User: The target is an HPt domain-containing protein from an Acidobacteriota bacterium.

Target sequence: MRGRKTLDAQALLATVDGDKEFLRRLVDLFFESCPGYLSEMRDSIARGHREGFCKAAHALKGGLGALHADASFDPALQMERIGREGNLAEAGQLQTVLEQELELLRPALTDLAERGAG

Starting nanobody, numbered sequentially: QVQLQESGGGLVQAGGSLRLSCAASGSLGGMNPMGWYRQAPGKEREFVAGISRGGRTYYADSVKGRFTISRDNAKNTVYLQMNSLKPEDTAVYYCAVIDFYSPDDYDARGGFYQYWGQGTQVTVSS

Structure prediction before any mutation:
């Protein structure tokens, strides 16, 4: 059994061509946007608003993919699938998993963006 | 589509000041992180200053204390106030904005775009 990485730091640094200042701005964009996406997903579960749920999950998944955050990307992808073809009532546990992975992701990204800031 | 329009460049004596502006228009909106890069002749483009969606500012060491980045959300415009200019600040200054991209293909990894303006020339004479 193979665990997914919280963050593939080498892949992310390669993607931004080692530009730590760009990485810092990218990380800020993600975490400044993230609470809105999570709130919309929880509200959509409560109200049964499939379109809003799908849109927020899609955006969150996209950002996590861009950041090479595989452990968070996987549950976000599953959330998007639930929005397309699943039962929104079943998404609550998966959103809890996603939020736990995001809690691990934040310090990993912050540390990566700050290590070159000298 | 995002369009960035830079202005405010020009010729100035060492020790002088200039204020650059970058107006963002199109589908992205002006709240995304925006920044300034510069490129001097024969050198690689380098980061100068940036401002996050939430208003946090960042500066290259070479400009700290001399340059100030700010944003007018009502106008979707970012400013770079450049004080105590030195000949070493001579460059084409580029405005840039970042957004995430999420493809319709569910299996495809997302990405990001950095959109650039055309640049504005700043020349600092001694």
């Amino acid at each position: 059994m193979r665990g997914r990485k919280t963050l593939d730091a080498q892949a992310l640094l390669a993607t931004v061509d080692g530009d730590k200042e760009f990485l810092r701005r990218l990380v800020d964009l993600f975490f400044e946007s993230c609470p809105g996406y999570l709130s919309e997903m929880r509200d959509s579960i409560a109200r049964g608003h499939r379109e809003g749920f799908c849109k927020a999950a899609h955006a969150l998944k996209g950002g996590l993919g861009a950041l090479h955050a595989d452990a968070s990307f996987d549950p976000a992808l599953q959330m998007e699938r639930i929005g397309r073809e699943g039962n929104l009532a079943e998404a609550g546990q998966l959103q809890t998993v996603l939020e736990q992975e995001l809690e691990l992701l934040r310090p990993a990204l912050t540390d990566l963006a700050e290590r070159g800031a000298g | 589509q995002v369009q960035l329009q830079e202005s405010g460049g020009g010729l100035v004596q060492a020790g002088g000041s200039l204020r650059l502006s970058c107006a963002a228009s199109g589908s992205l909106g002006g709240m995304n992180p925006m920044g300034w890069y510069r490129q001097a002749p024969g050198k690689e483009r380098e980061f100068v200053a940036g401002i996050s969606r939430g208003g946090r500012t960042y500066y290259a060491d070479s400009v700290k204390g001399r340059f100030t980045i700010s944003r007018d959300n009502a106008k979707n415009t970012v400013y770079l106030q450049m004080n105590s200019l030195k000949p070493e600040d001579t460059a084409v200054y580029y405005c840039a904005v970042i957004d995430f991209y999420s493809p319709d293909d569910y299996d495809a990894r997302g990405g990001f775009y950095q959109y650039w303006g055309q640049g504005t020339q700043v020349t600092v004479s001694s």

Expert: All structures and binding outcomes here are computed predictions, not measurements.

User: For the first trial, what is the expected outcome of G110F relative to the starting design?

Expert: Binding is likely impaired, so the starting design remains the parent. Binder Gly110, in CDR3, grazes target Gly62, Gly65 and Ala66. The variant cannot be placed reliably, but a ring may not fit so close to that helix.

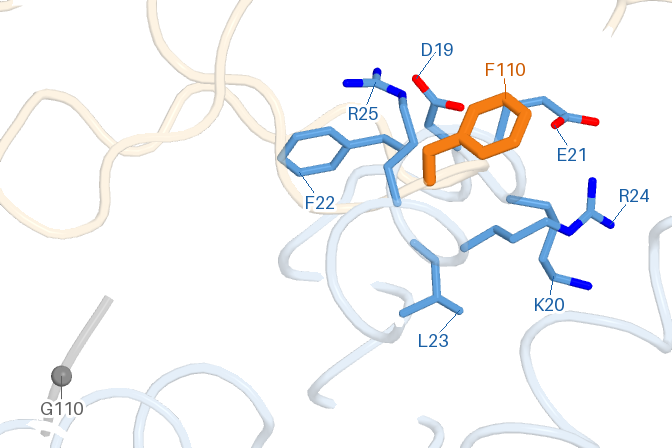
G110F overlaid on the parent's pose, with the old residue gray, the new one orange and target Asp19 through Arg25 blue. Here and below, any dashes link polar atoms that lie close in one sampled model; the description keeps to bonds found in a majority of the models.

User: How would you describe the impact of S52H/R53I/Y58F/G111S?

Expert: Negative, most likely. In the parent's CDR2, Ser52 hydrogen-bonds to target Glu32, Arg53 to target Glu32 and Ser33, and Tyr58 to target Asp28; binder Gly111 makes little contact. Disturbing those bonds could matter, though the variant has no dependable pose to show it.

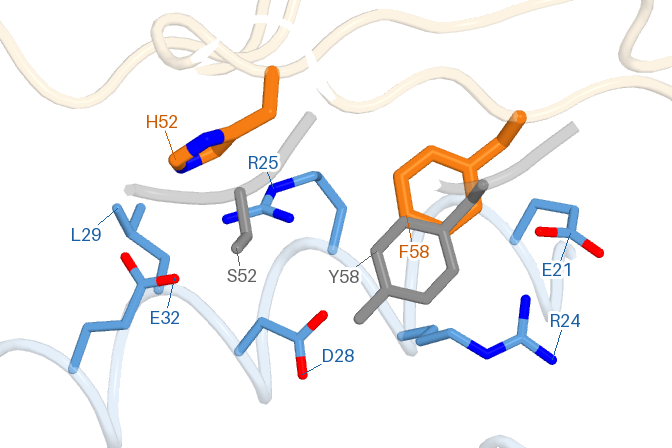
Y58F and S52H, with target Arg24, Asp28 and Glu32.

User: Would dropping M31I mean missing a better binder?

Expert: Yes, it is predicted to bind better and becomes the parent. Neither methionine nor isoleucine at this CDR1 position touches the target consistently, so the contacts do not explain the gain.

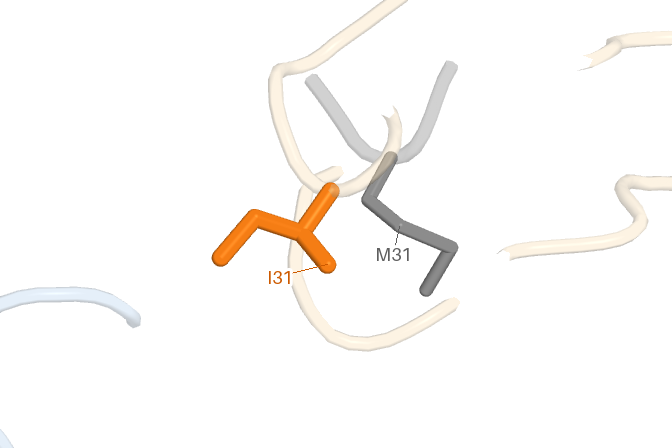
M31I, with no target residue near enough to draw.

User: How does S52R/R56Y/S102Q/D104E alter recognition of the target?

Expert: Predicted recognition worsens. The parent's Arg56 and Asp104 form salt bridges with target Asp28 and Arg84, respectively. Its Ser52 hydrogen-bonds to target Glu32, and its Ser102 to the backbone of target His58 and Gly62. The variant's placement is uncertain, and no single change can be blamed.

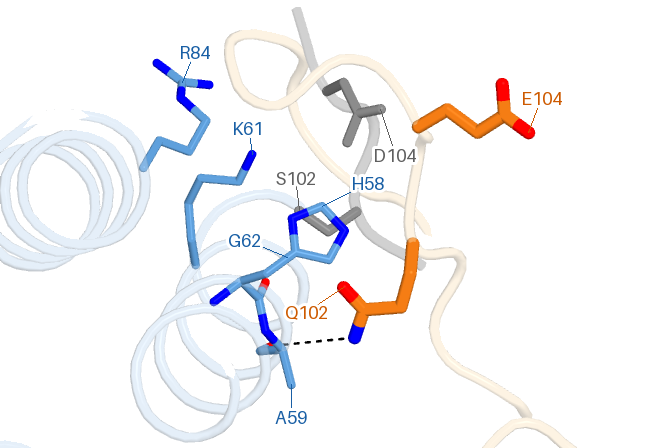
S102Q and D104E, with target His58, Gly62 and Arg84.

User: What is the expected outcome of P33L?

Expert: Likely much improved, making this the new parent. Both side chains rest against target Leu29, but nearby in CDR1, Ile31 now reaches target Leu29, Phe30 and Ser33. Binder Arg53 and Gly54 lose their hydrogen bonds to the target. Removing the rigid proline may let the loop settle into packing that outweighs those bonds.

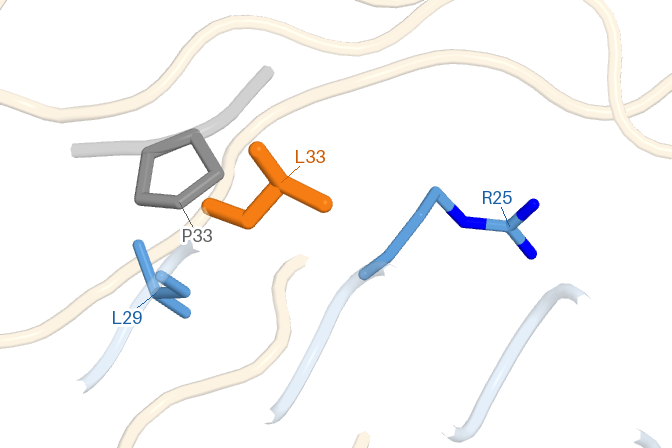
P33L, with target Arg25 and Leu29.

User: What impact does D104E have alone?

Expert: Negligible, most likely, so the parent stays. In CDR3, Asp104 only brushes target His58 and Arg84, whereas the longer glutamate forms a salt bridge with that arginine. Competition from water may leave the pair worth little.

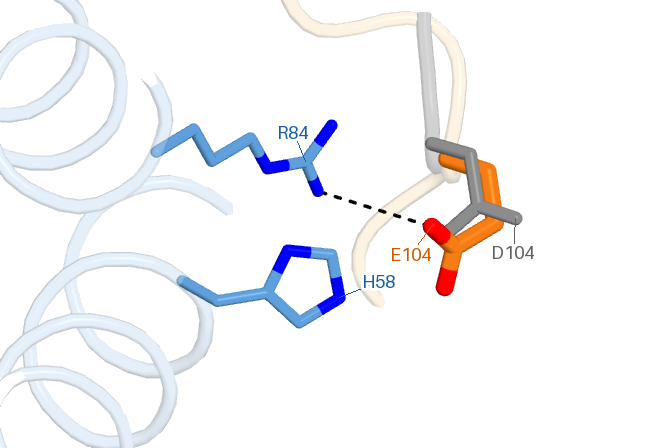
D104E, with target His58 and Arg84.

User: Would I miss a better binder by skipping Y106F?

Expert: No, predicted binding is about the same, and Tyr106 stays. This CDR3 ring lies against target Leu77; without its hydroxyl it also meets target Glu80, Arg81 and Arg84, while binder Asp107 pairs with target Arg81. More contacts need not mean a better design.

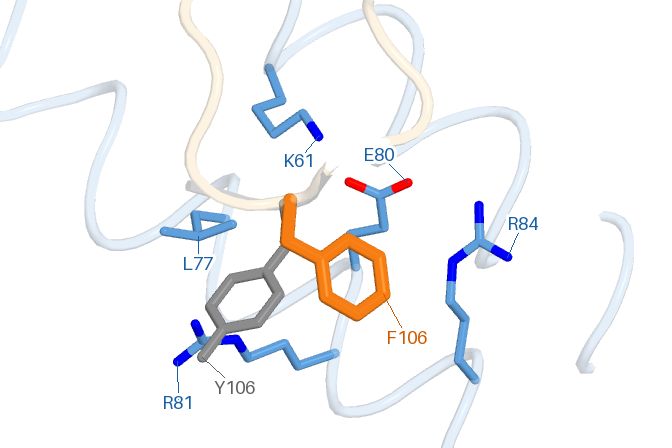
Y106F, with target Leu77, Glu80, Arg81 and Arg84.

User: How does I31F/S52G/S102Y/G111S affect recognition?

Expert: It worsens sharply in the prediction. Binder Phe31 adds contact with target Ala59, but Gly52 loses the hydrogen bond to target Glu32, and Tyr102 loses those to target His58 and Gly62. Binder Ser111 remains peripheral, and Leu33 leaves target Leu29. These losses may contribute, but the changes cannot be separated.

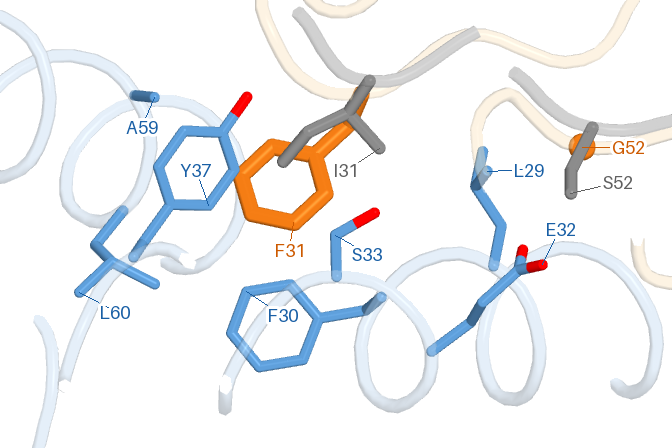
I31F and S52G, with target Leu29, Phe30, Glu32 and Ala59.

User: How is Y58W expected to compare with the parent?

Expert: Likely comparable, so it is not adopted. Either CDR2 ring lies along target Arg25 and Asp28. Tryptophan adds a hydrogen bond to that aspartate, with no evident benefit.

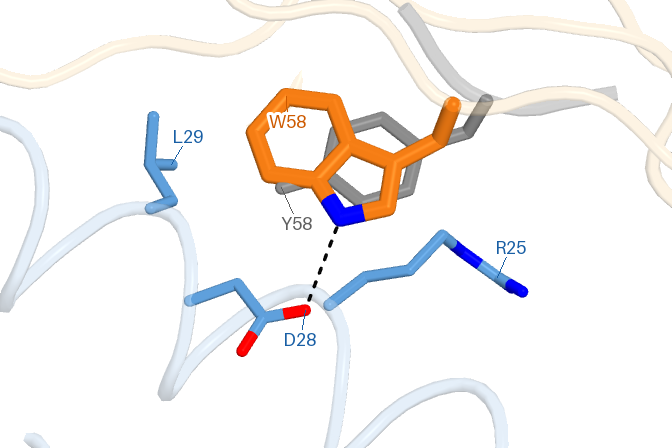
Y58W, with target Arg25, Asp28 and Leu29.

User: How would you describe the effect of G30Q/S52H/Y58S/I98F?

Expert: Strongly negative, most likely. Binder Gln30 gains contacts with target Tyr37 and Ala59, but in CDR3, Phe98 loses target Leu26. In CDR2, His52 lacks the hydrogen bond to target Glu32, Ser58 makes no lasting contact, and Arg56 loses its salt bridge to target Asp28. A loosened CDR2 is one plausible cause.

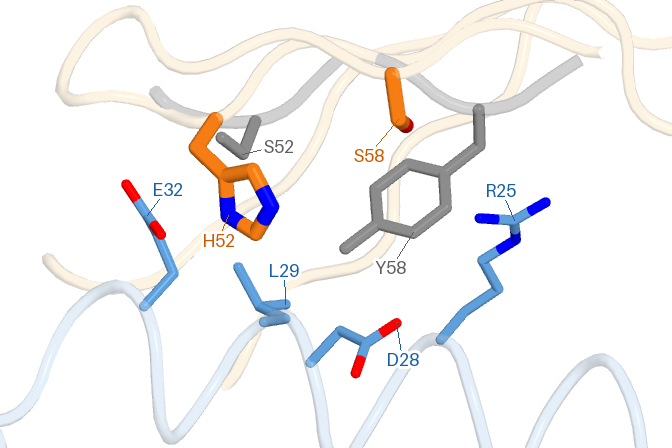
S52H and Y58S, with target Arg25, Asp28 and Glu32.

User: Would leaving out Y58E cost me a better binder?

Expert: No, it is expected to bind about as well, and the parent stands. Glutamate trades ring packing for salt bridges with target Arg24 and Arg25. Meanwhile, binder framework Tyr37 loses its hydrogen bond to target Arg25, and binder Arg56 its bridge to target Asp28. Gains and losses may cancel.

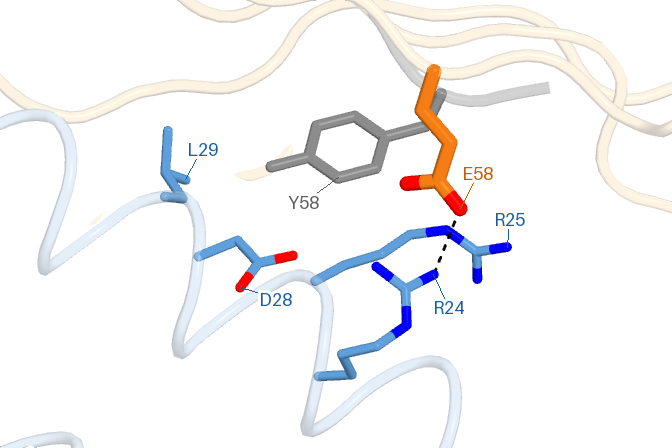
Y58E, with target Arg24, Arg25 and Asp28.

User: What does F112S do to recognition?

Expert: Modelled recognition becomes far worse. In CDR3, Phe112 covers target Thr15, Phe22 and Leu26, while serine reaches only the leucine. Binder Arg56 and Tyr58 also lose contacts. This single change suggests that the mostly nonpolar patch needs a large hydrophobic partner.

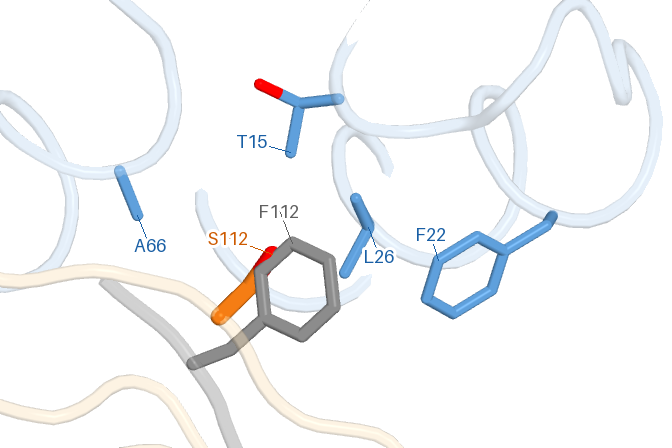
F112S, with target Thr15, Phe22 and Leu26.

User: What outcome is expected for Y106H?

Expert: Likely similar to the parent, which is retained. Histidine exchanges contact with target Leu77 for packing and a hydrogen bond with target Arg81, while binder Arg109 loses its bond to target Gly65. Binder position 106 seems to accept various rings.

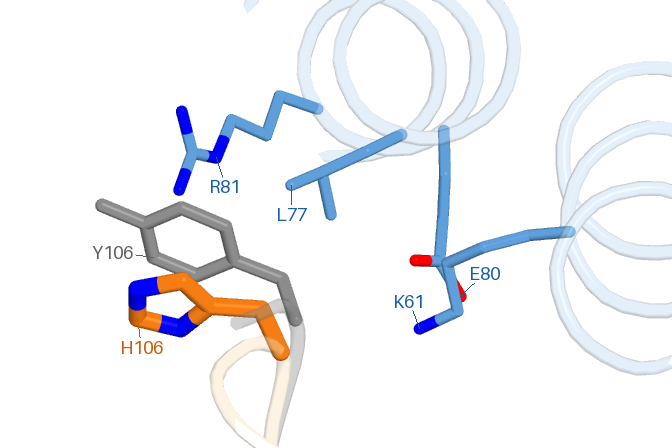
Y106H, with target Leu77 and Arg81.

User: What is the impact of L33V/G54L/R109I/G110S?

Expert: Very negative, most likely. Binder Val33 still meets target Leu29, and binder Leu54 hardly engages. Replacing binder Arg109 removes a salt bridge to target Asp70 and a hydrogen bond to target Gly65, while Ser110 presses against target Gly62 and Gly65. Crowding or lost polar contacts could contribute, but neither is isolated.

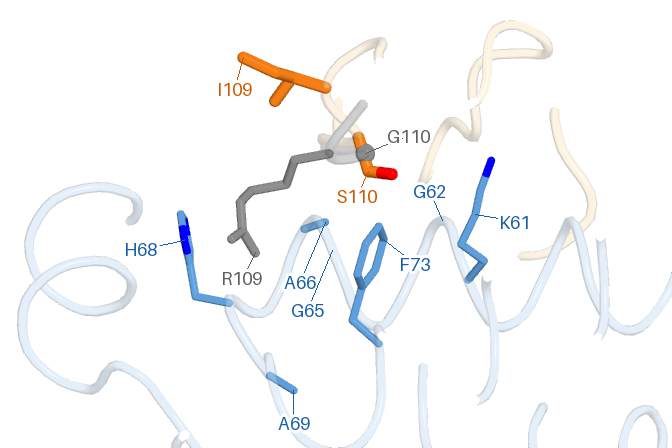
G110S and R109I, with target Gly62, Gly65 and Ala66.

User: If I drop Y58F/P103I/D104W/G110D, do I miss a better binder?

Expert: No, predicted binding declines. Binder Phe58 and Ile103 preserve the earlier contacts, and Trp104 gains packing against target Cys54, His58, Glu80 and Arg84. However, binder Asp110 finds no stable partner, and other CDR3 residues lose bonds to target Gly62 and Gly65 and contact with target Leu77. Despite new polar contacts elsewhere, the loop may fit less well.

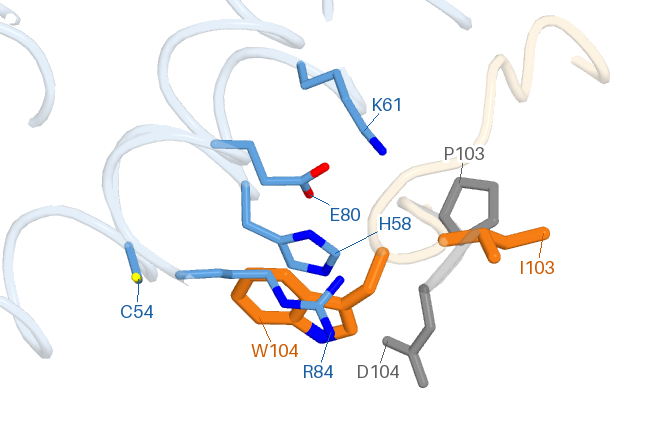
D104W and P103I, with target His58, Lys61, Glu80 and Arg84.

User: How does I98L/F100L/D107S/R109T alter recognition?

Expert: Predicted recognition improves, and all four CDR3 changes are carried forward. Leu98 keeps target Phe22 and Leu26 and adds target Leu29, while Leu100 exchanges target Ala66 for target Phe30. Binder Ile31 gains target Ala59, and binder Tyr101 gains target His58 and Ala59.

Binder Ser107 has no regular contact, Thr109 gives up arginine's bonds but also its possible repulsion from target Arg4, and binder Ser102 loses some hydrogen bonds. Better hydrophobic fit may outweigh the polar losses, though no change earns the credit alone.

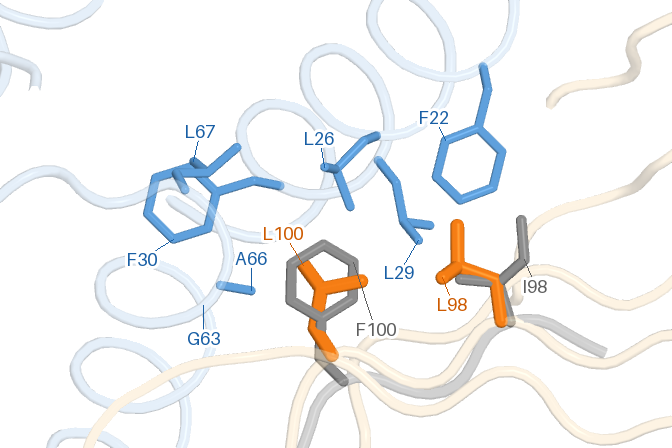
F100L and I98L, with target Phe22, Leu26, Leu29 and Phe30.

User: Which design is best overall, and what does this target want?

Expert: The best carries M31I/P33L/I98L/F100L/D107S/R109T. It is predicted to bind far better than the start, with a confidently modelled interface.

Final sequence: QVQLQESGGGLVQAGGSLRLSCAASGSLGGINLMGWYRQAPGKEREFVAGISRGGRTYYADSVKGRFTISRDNAKNTVYLQMNSLKPEDTAVYYCAVLDLYSPDDYSATGGFYQYWGQGTQVTVSS

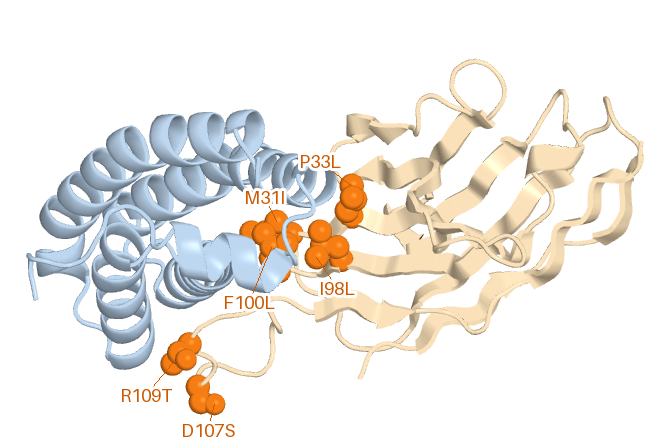
The final complex, with the target pale blue, the binder pale orange and side chains that differ from the start as orange spheres.

The predictions favor hydrophobic coverage of target Phe22, Leu26, Leu29 and Phe30, using aliphatic side chains at binder positions 31, 33, 98 and 100 and a large ring at 112. Single changes support Ile31, Leu33 and Phe112, whereas Leu98 and Leu100 are supported only as part of a group.

Beside that patch, they favor keeping binder Ser52 as a small hydrogen-bonding partner for target Glu32, and Arg56 as a positive partner for target Asp28, although neither is changed alone. Binder position 58 tolerates tryptophan or glutamate, and 106 other rings, without predicted gain.

The predictions argue against shrinking binder Phe112 to serine, restoring proline at 33, or replacing Gly110, particularly with something bulky. They also caution against counting on an extra salt bridge or hydrogen bond alone to improve a design.